# Designing a minibinder against a ThiS family protein

The target is a ThiS family protein from Couchioplanes caeruleus.

Target sequence: MHIRLPGTLLHYVGHSDALIYDAGTVRDALSMLVQEYPPLGLVLLDPTGQVQRFHSLFLNGEQLRNDELDRSAAADDRLEVLTAIAGG

Starting binder sequence: SLSPVEEGAQAVRLAAVFAGPERAEELARYKSPRELRRVFRGLFRRRLRRKEELAGEMIREIEALSDEEFKRIAREAARAQREAARRGQ

Predicted starting complex, target first:
Amino acid sequence: MHIRLPGTLLHYVGHSDALIYDAGTVRDALSMLVQEYPPLGLVLLDPTGQVQRFHSLFLNGEQLRNDELDRSAAADDRLEVLTAIAGG
Amino acid sequence: SLSPVEEGAQAVRLAAVFAGPERAEELARYKSPRELRRVFRGLFRRRLRRKEELAGEMIREIEALSDEEFKRIAREAARAQREAARRGQ
């Protein structure tokens, strides 16, 4: 799965454009991402492990809700994270 | 479910993201709680202008924090953000 972050979050990952995770679900990919960059976890996830409500997630252009994070992910899937100001 | 303090902490972290790592650190270090709340309210109104209900929620959640909690969380958020920016260089 390829993850794209909004510009406001890129400093958490050193402006990497290669956020690629071999994960079975969207949740697993997000977990791998925050394990690699722990400070990002403080602004991406809440204490229960759900995505904070001021972010929007798009899987291959389709918006995901927080109750859809266990959807299957493929190697060529694209997950885009938008903070409220970037996506809408 | 999240406590009011946890909701307020999330709102403070979002405001720190909107300010950016350098500005968030300066604000958290040098501004009084009253001034910092004013800056963060402005950030929410400008950055969430297409989501006014969410901006109002974020503002209310920050206002529910005591001044001591608010400043502590703001300093923590600014420090974490600056440290992440340093690592990413």

All structures and effects on binding described here are computational predictions about the interface, not measurements.

## Around the target's His11 and C-terminal tail

What happens when the binder takes three mutations: valine 17 to serine, lysine 51 to leucine and glutamine 81 to asparagine? Val17 rests against the target's Leu9 and Val43, Lys51 grazes its Ser56 and Ala84, and Gln81 hydrogen-bonds to its His11 while lying against Tyr12. The design ranks lower than the starting sequence, which remains the working design. It cannot be placed reliably on the target, perhaps because both a nonpolar contact and a hydrogen bond are disturbed.

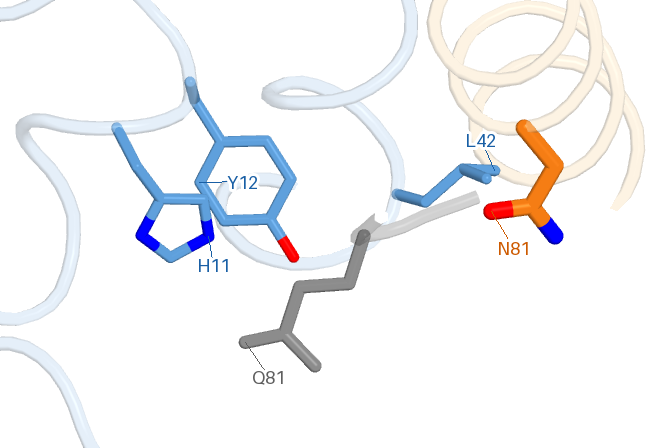
Glutamine 81 to asparagine, with the old side chain gray, the new one orange and the target's His11, Tyr12 and Leu42 blue. In every panel, a dashed line is a polar contact in that particular model; the text follows the consensus of the predictions, so the two can differ.

How does the binder fare with arginine 47 to isoleucine? Arg47, in helix 3, only brushes the target's Ile85. This design ranks lower and has no dependable binding position. Pairing two isoleucines is chemically plausible, and the faint original contact does not explain the result.

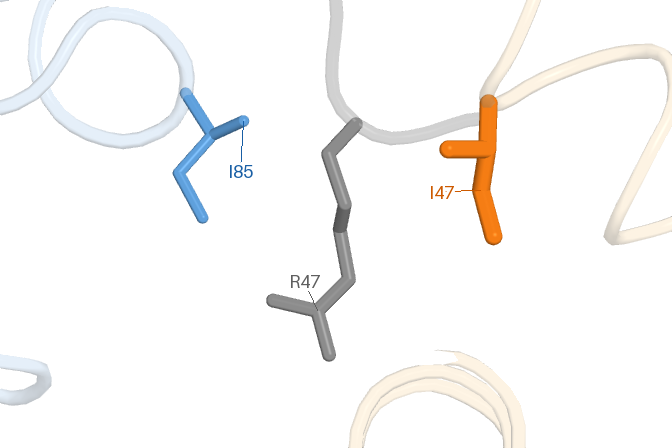
Arginine 47 to isoleucine, shown with the target's Ile85.

What about reversing a charge in the nearby binder loop, with arginine 50 to glutamate? Arg50 just reaches Gly88, the target's last residue. The mutation ranks lower, leaving the arrangement of the complex uncertain. One possible reason is that glutamate repels the carboxylate at the end of the target chain.

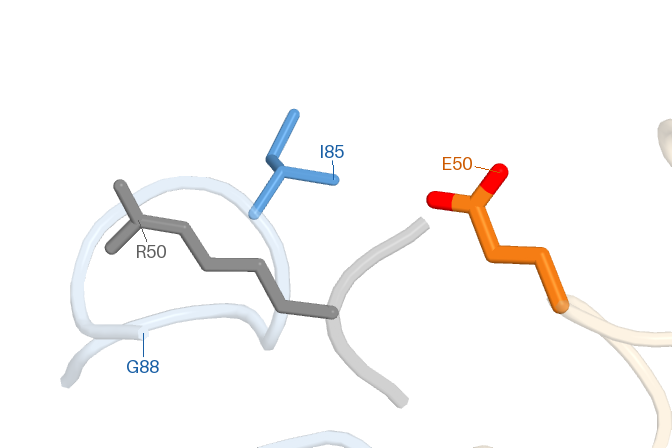
Arginine 50 to glutamate, with Ile85 and Gly88 of the target.

What does alanine 84 to glycine do in the binder's helix 5? The alanine's methyl group sits against the target's Tyr12 and Pro39. Without it, the design ranks lower and no clear placement emerges. Glycine offers those rings no side chain and tends to loosen helices, either of which could account for the drop.

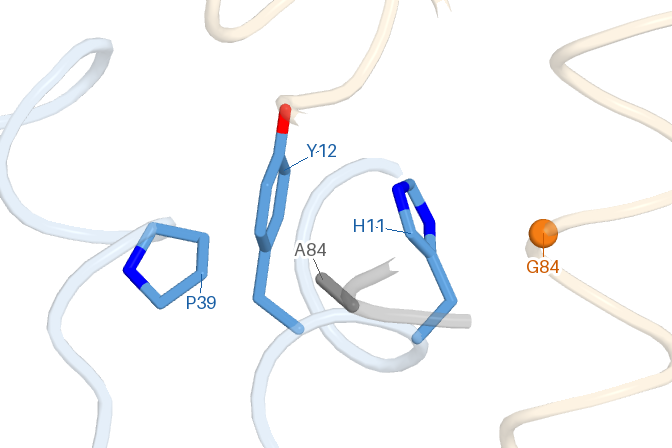
Alanine 84 to glycine, alongside the target's His11, Tyr12 and Pro39.

## The target's surface from Leu42 to Phe54

How do arginine 13 to tyrosine, arginine 47 to glycine and lysine 51 to phenylalanine work together? The binder's Arg13, in helix 1, leans on the target's Leu42, while the other two make glancing contacts, mainly with its tail. The combination ranks lower, and its new contacts cannot be trusted. Losing three positive charges or putting glycine in a helix might be responsible.

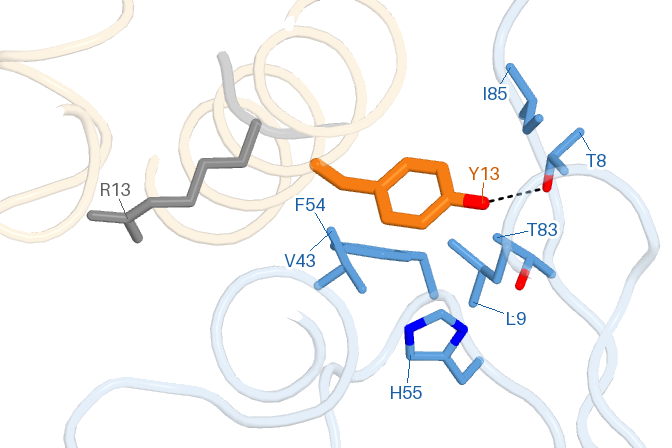
Arginine 13 to tyrosine, with target residues including Leu9, Val43 and Phe54.

What follows from glutamine 10 to glutamate, leucine 14 to histidine and glutamate 61 to glutamine? On the binder, Gln10 meets the target's Gln52, Leu14 lies against its Phe54, and Glu61 forms a salt bridge with its Arg53. The result ranks lower, with no well-defined complex. Polar histidine may be a poor substitute for leucine beside Phe54, though it is not tested alone.

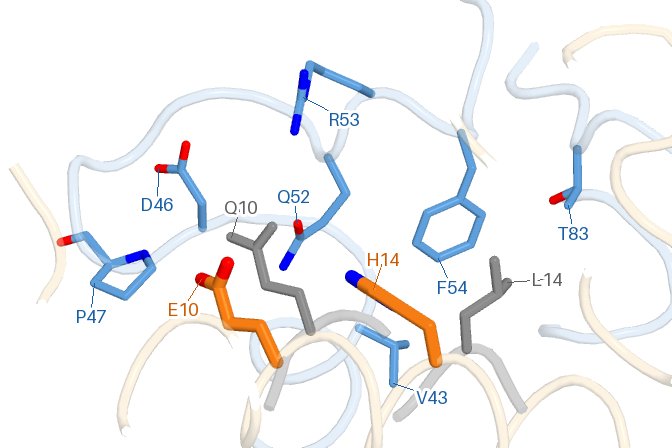
Glutamine 10 to glutamate and leucine 14 to histidine, with the target's Val43, Gln52, Arg53 and Phe54.

Where does methionine 58 to tryptophan leave the design? Met58, in the binder's helix 4, lightly touches the target's Arg53 and Phe54. The design ranks about the same, so the mutation is not carried forward. Trp58 settles against the target's Gln52 and Phe54, and the binder shifts. Its Gln10 moves from the target's Gln52 to Pro47, its Val17 moves from Leu9 to Leu42, its Leu48 gains Phe54, and its Arg13 loses Leu42. These gains and losses may roughly cancel.

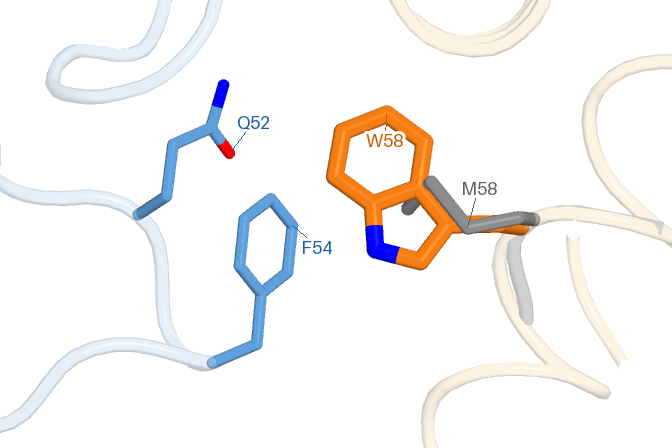
Methionine 58 to tryptophan, shown with the target's Gln52 and Phe54.

What if the binder takes arginine 13 to phenylalanine and glutamine 81 to leucine? Arg13 contacts the target's Leu42, and Gln81 contacts its His11 and Tyr12. This pair ranks lower and gives no reliable placement. Leucine cannot make glutamine's hydrogen bond to His11, which is a plausible cost, although the phenylalanine could also contribute.

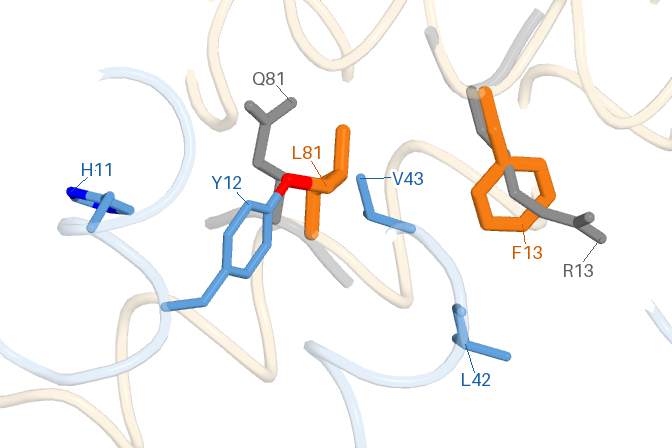
Glutamine 81 to leucine and arginine 13 to phenylalanine, with the target's His11, Tyr12, Leu42 and Val43.

How does the binder's helix 1 respond to glutamine 10 to proline? Gln10 lies against the target's Gln52. The design ranks lower, and its position on the target is unresolved. Proline lacks the backbone amide hydrogen that helices rely on, so it probably distorts a helix carrying several interface residues.

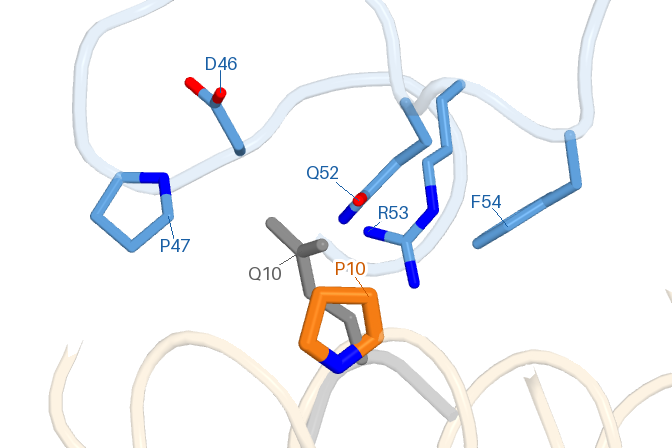
Glutamine 10 to proline, with target residues including Pro47, Gln52 and Phe54.

## The binder's helices and the interface rim

What comes of phenylalanine 18 to asparagine, proline 21 to histidine and methionine 58 to glutamate? The binder's Phe18 skims the target's Thr83, Pro21 in helix 2 rests on its His11, and Met58 grazes its Arg53 and Phe54. Together the mutations rank lower, with no convincing bound arrangement. Three nonpolar side chains become polar at once, which may remove useful hydrophobic surface.

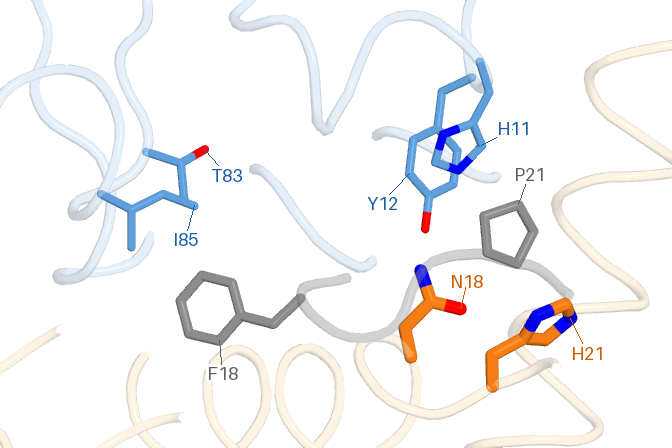
Phenylalanine 18 to asparagine and proline 21 to histidine, with the target's His11, Tyr12, Thr83 and Ile85.

How do valine 17 to alanine, arginine 47 to glutamate and alanine 84 to valine compare with the working design? The binder's Val17 touches the target's Leu9 and Val43, Arg47 brushes its Ile85, and Ala84 meets its Tyr12 and Pro39. This design ranks lower and cannot be positioned with confidence. A smaller side chain at 17, a reversed charge at 47 and a branched valine that suits helices poorly could each play a part.

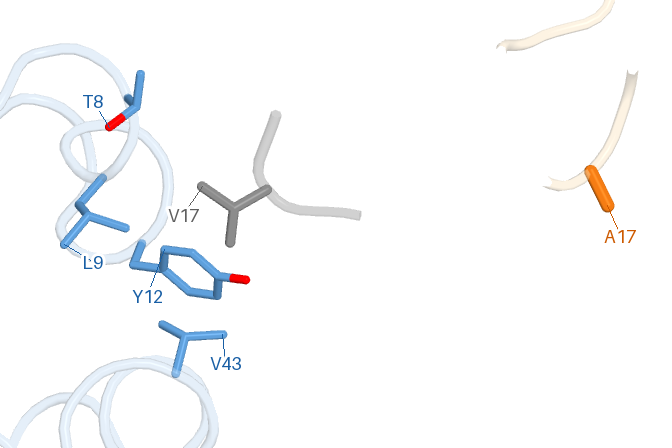
Valine 17 to alanine, shown with the target's Thr8, Leu9, Tyr12 and Val43.

What is the effect of tyrosine 30 to glutamate with glycine 88 to asparagine? The binder's Tyr30, in helix 2, has no consistent target contact, and its Gly88, in helix 5, just reaches the target's His11 and Gly14. The pair ranks lower, with an uncertain binding position. The contacts offer little explanation, though Tyr30 might support the binder's own fold.

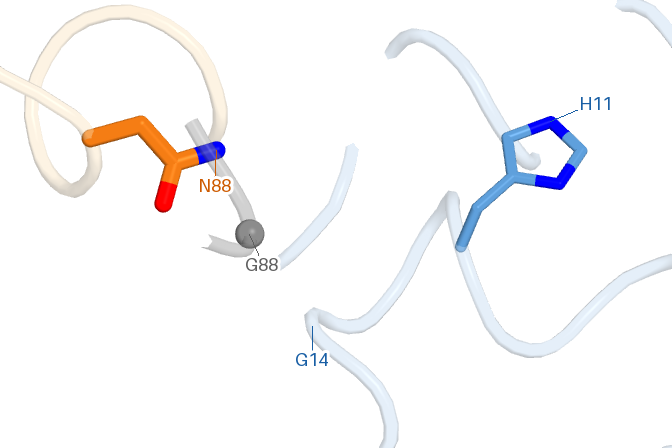
Glycine 88 to asparagine, with His11 and Gly14 of the target.

And what about alanine 84 to leucine? This binder alanine sits in helix 5 against the target's Tyr12 and Pro39. The design ranks higher and becomes the working design. Leu84 reaches the target's Leu42, and the binder shifts: its Leu2 gains the target's Thr48, its Gln10 trades Gln52 for Pro47, its Val17 trades Leu9 for Leu42, and its Arg13 leaves Leu42. Leucine reaches farther than glycine, alanine or valine and is comfortable in a helix, so it probably covers this nonpolar patch more effectively.

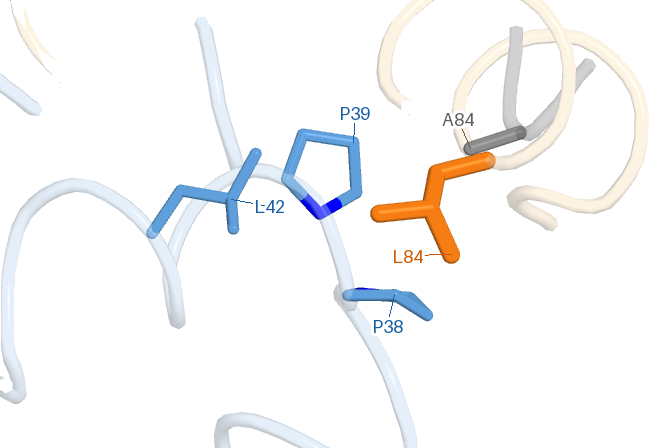
Alanine 84 to leucine, alongside the target's Pro38, Pro39 and Leu42.

## The target's Ala86 and the binder's helix 5

With Leu84 in place, what do arginine 49 to asparagine, arginine 50 to isoleucine and methionine 58 to serine do? In the binder's loop, Arg49 now lies against the target's Ala86 and Arg50 skims its Thr83 through Ile85, while Met58 rests on its Phe54. The design ranks far lower and lacks a trustworthy placement. It may lose support at the tail and at Phe54 simultaneously.

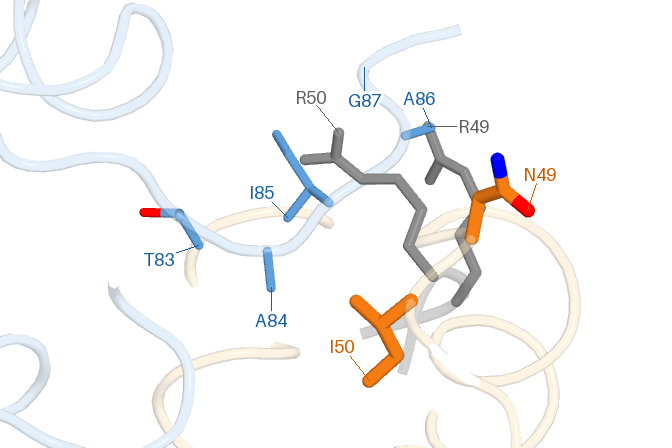
Arginine 49 to asparagine and arginine 50 to isoleucine, with the target's Thr83 through Gly87.

How does the binder take arginine 13 to tyrosine, glutamine 81 to leucine and glycine 88 to asparagine? In the working design, Arg13 only grazes the target's Pro47, and the other two no longer keep a steady hold on the target. The combination ranks lower. No clear complex is predicted, and such sparse contacts do not reveal why.

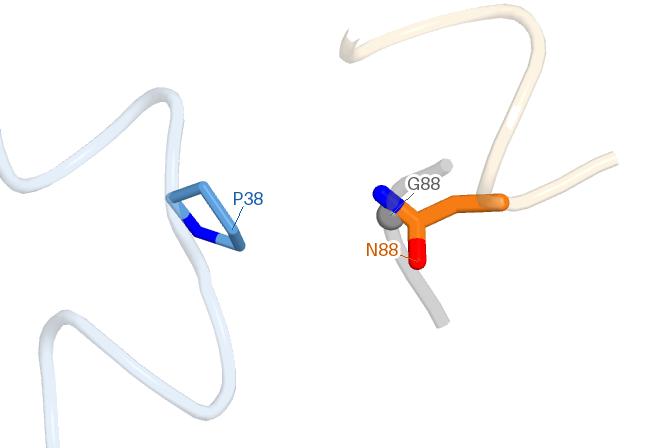
Glycine 88 to asparagine, shown with the target's Pro38.

What happens with arginine 47 to isoleucine and glutamine 81 to leucine together? The binder's Arg47 now hydrogen-bonds to the backbone of the target's Ala86 through both its own backbone and its side chain, whereas Gln81 has no lasting contact. This design ranks far lower, its binding position unresolved. Isoleucine cannot make the side-chain bond and already ranks lower alone in the starting sequence, so it is the likelier cause, though Leu81 may share the blame.

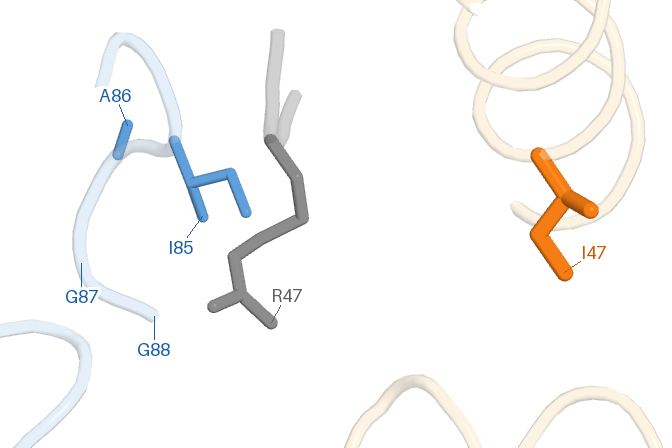
Arginine 47 to isoleucine, with the target's Ile85 through Gly88.

## Around the target's Pro39 and Arg53

Where do alanine 80 to isoleucine and glycine 88 to asparagine lead? Both positions lie in the binder's helix 5, and neither consistently touches the target. The design ranks higher, and both mutations join the working design. Asn88 lies against the target's Pro38 and Pro39, while Ile80 still has no steady contact. Extending the interface onto the prolines may help, but Asn88 also appears in two lower-ranking combinations and is never tested alone, so an indirect contribution from Ile80 remains possible.

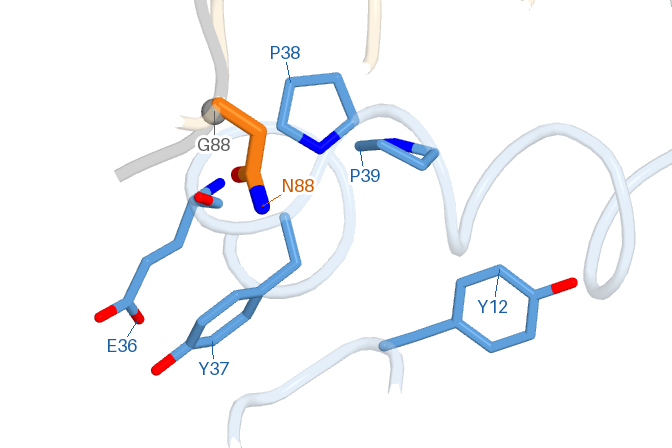
Glycine 88 to asparagine, with the target's Tyr12 and Glu36 through Pro39.

What results from leucine 54 to isoleucine, glutamate 61 to aspartate and alanine 85 to arginine? In the binder's helix 4, Leu54 rests on the target's Arg53 and Phe54, and Glu61 forms a salt bridge with that arginine. Its Ala85, in helix 5, brushes the target's Pro39. This design ranks higher, and all three mutations are carried forward. Ile54 keeps the same partners, Arg85 still only brushes Pro39, and the shorter Asp61 gives up the salt bridge. Elsewhere, the binder's Leu14 gains the target's Val43. A subtly closer nonpolar fit is possible, but the contacts single out no mutation as the cause.

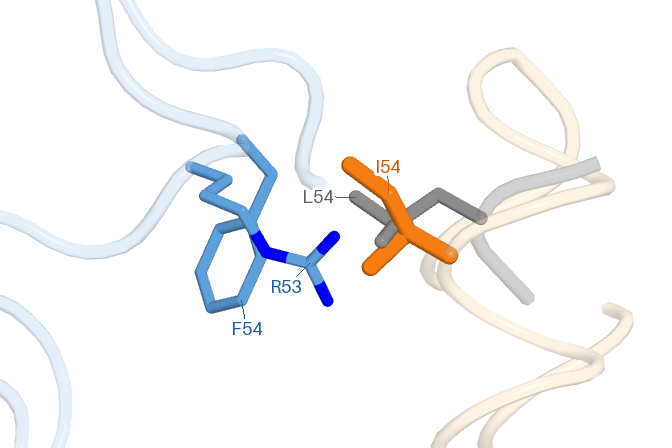
Leucine 54 to isoleucine, alongside the target's Arg53 and Phe54.

How do phenylalanine 18 to arginine, methionine 58 to leucine and leucine 84 to glutamate fare? The binder's Phe18 now lies against the target's Ile85, Met58 grazes its Gln52 and Phe54, and Leu84 covers its Pro38, Pro39 and Leu42. The design ranks far lower and is set aside, with no reliable placement. Two hydrophobic contacts are replaced by charged groups, which are probably costly to bury against these nonpolar surfaces.

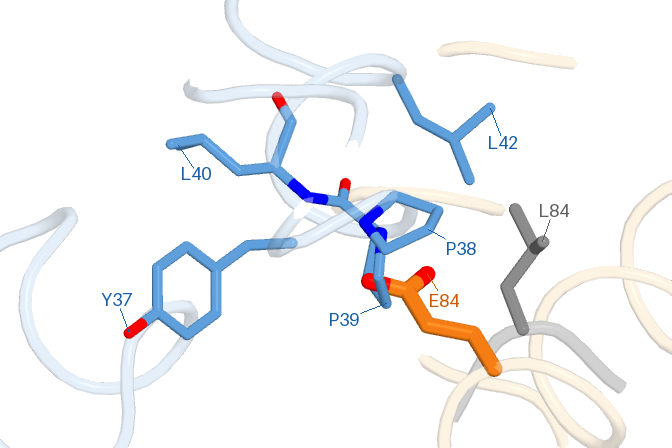
Leucine 84 to glutamate, with target residues including Pro38, Pro39 and Leu42.

## The interface as a whole

The best design overall carries leucine 54 to isoleucine, glutamate 61 to aspartate, alanine 80 to isoleucine, alanine 84 to leucine, alanine 85 to arginine and glycine 88 to asparagine. It ranks far higher than the starting design, and its interface is predicted with confidence.

Final binder sequence: SLSPVEEGAQAVRLAAVFAGPERAEELARYKSPRELRRVFRGLFRRRLRRKEEIAGEMIRDIEALSDEEFKRIAREAARIQRELRRRNQ

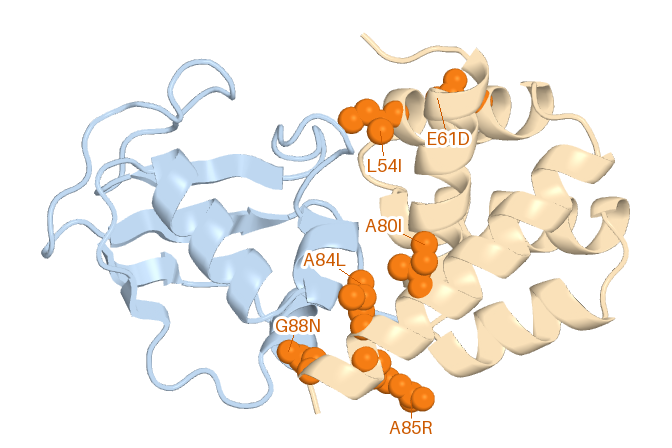
The final complex, with the target pale blue, the binder pale orange and the side chains that differ from the start as orange spheres.

The predictions favor a binder that covers the target's nonpolar patches with nonpolar side chains. The clearest case is leucine at binder position 84, against the target's Pro38, Pro39 and Leu42, since this is the only mutation that ranks higher on its own. Nearby, the binder's Val17 shares Leu42 and its Asn88 rests on Pro39. The binder's Leu14, Leu48 and Ile54 gather around the target's Phe54, while its Phe18 and Leu48 meet the target's Ile85.

Around these patches, the favored design keeps its Arg47 hydrogen-bonded to the backbone of the target's Ala86, and its Glu57 in a salt bridge with the target's Arg53. The salt bridge from binder position 61 appears dispensable, at least alongside the mutations that accompany its loss. The binder's Leu2, Gln10 and Lys51 complete the interface against the target's Thr48, Pro47 and Ala84, respectively.

Single mutations in the binder argue against proline at 10, glycine at 84, isoleucine at 47 and glutamate at 50, even where the original contact looks faint. With less certainty, because the evidence comes from combinations, the predictions also disfavor polar or charged side chains at binder positions 14, 17, 18, 58 and 84.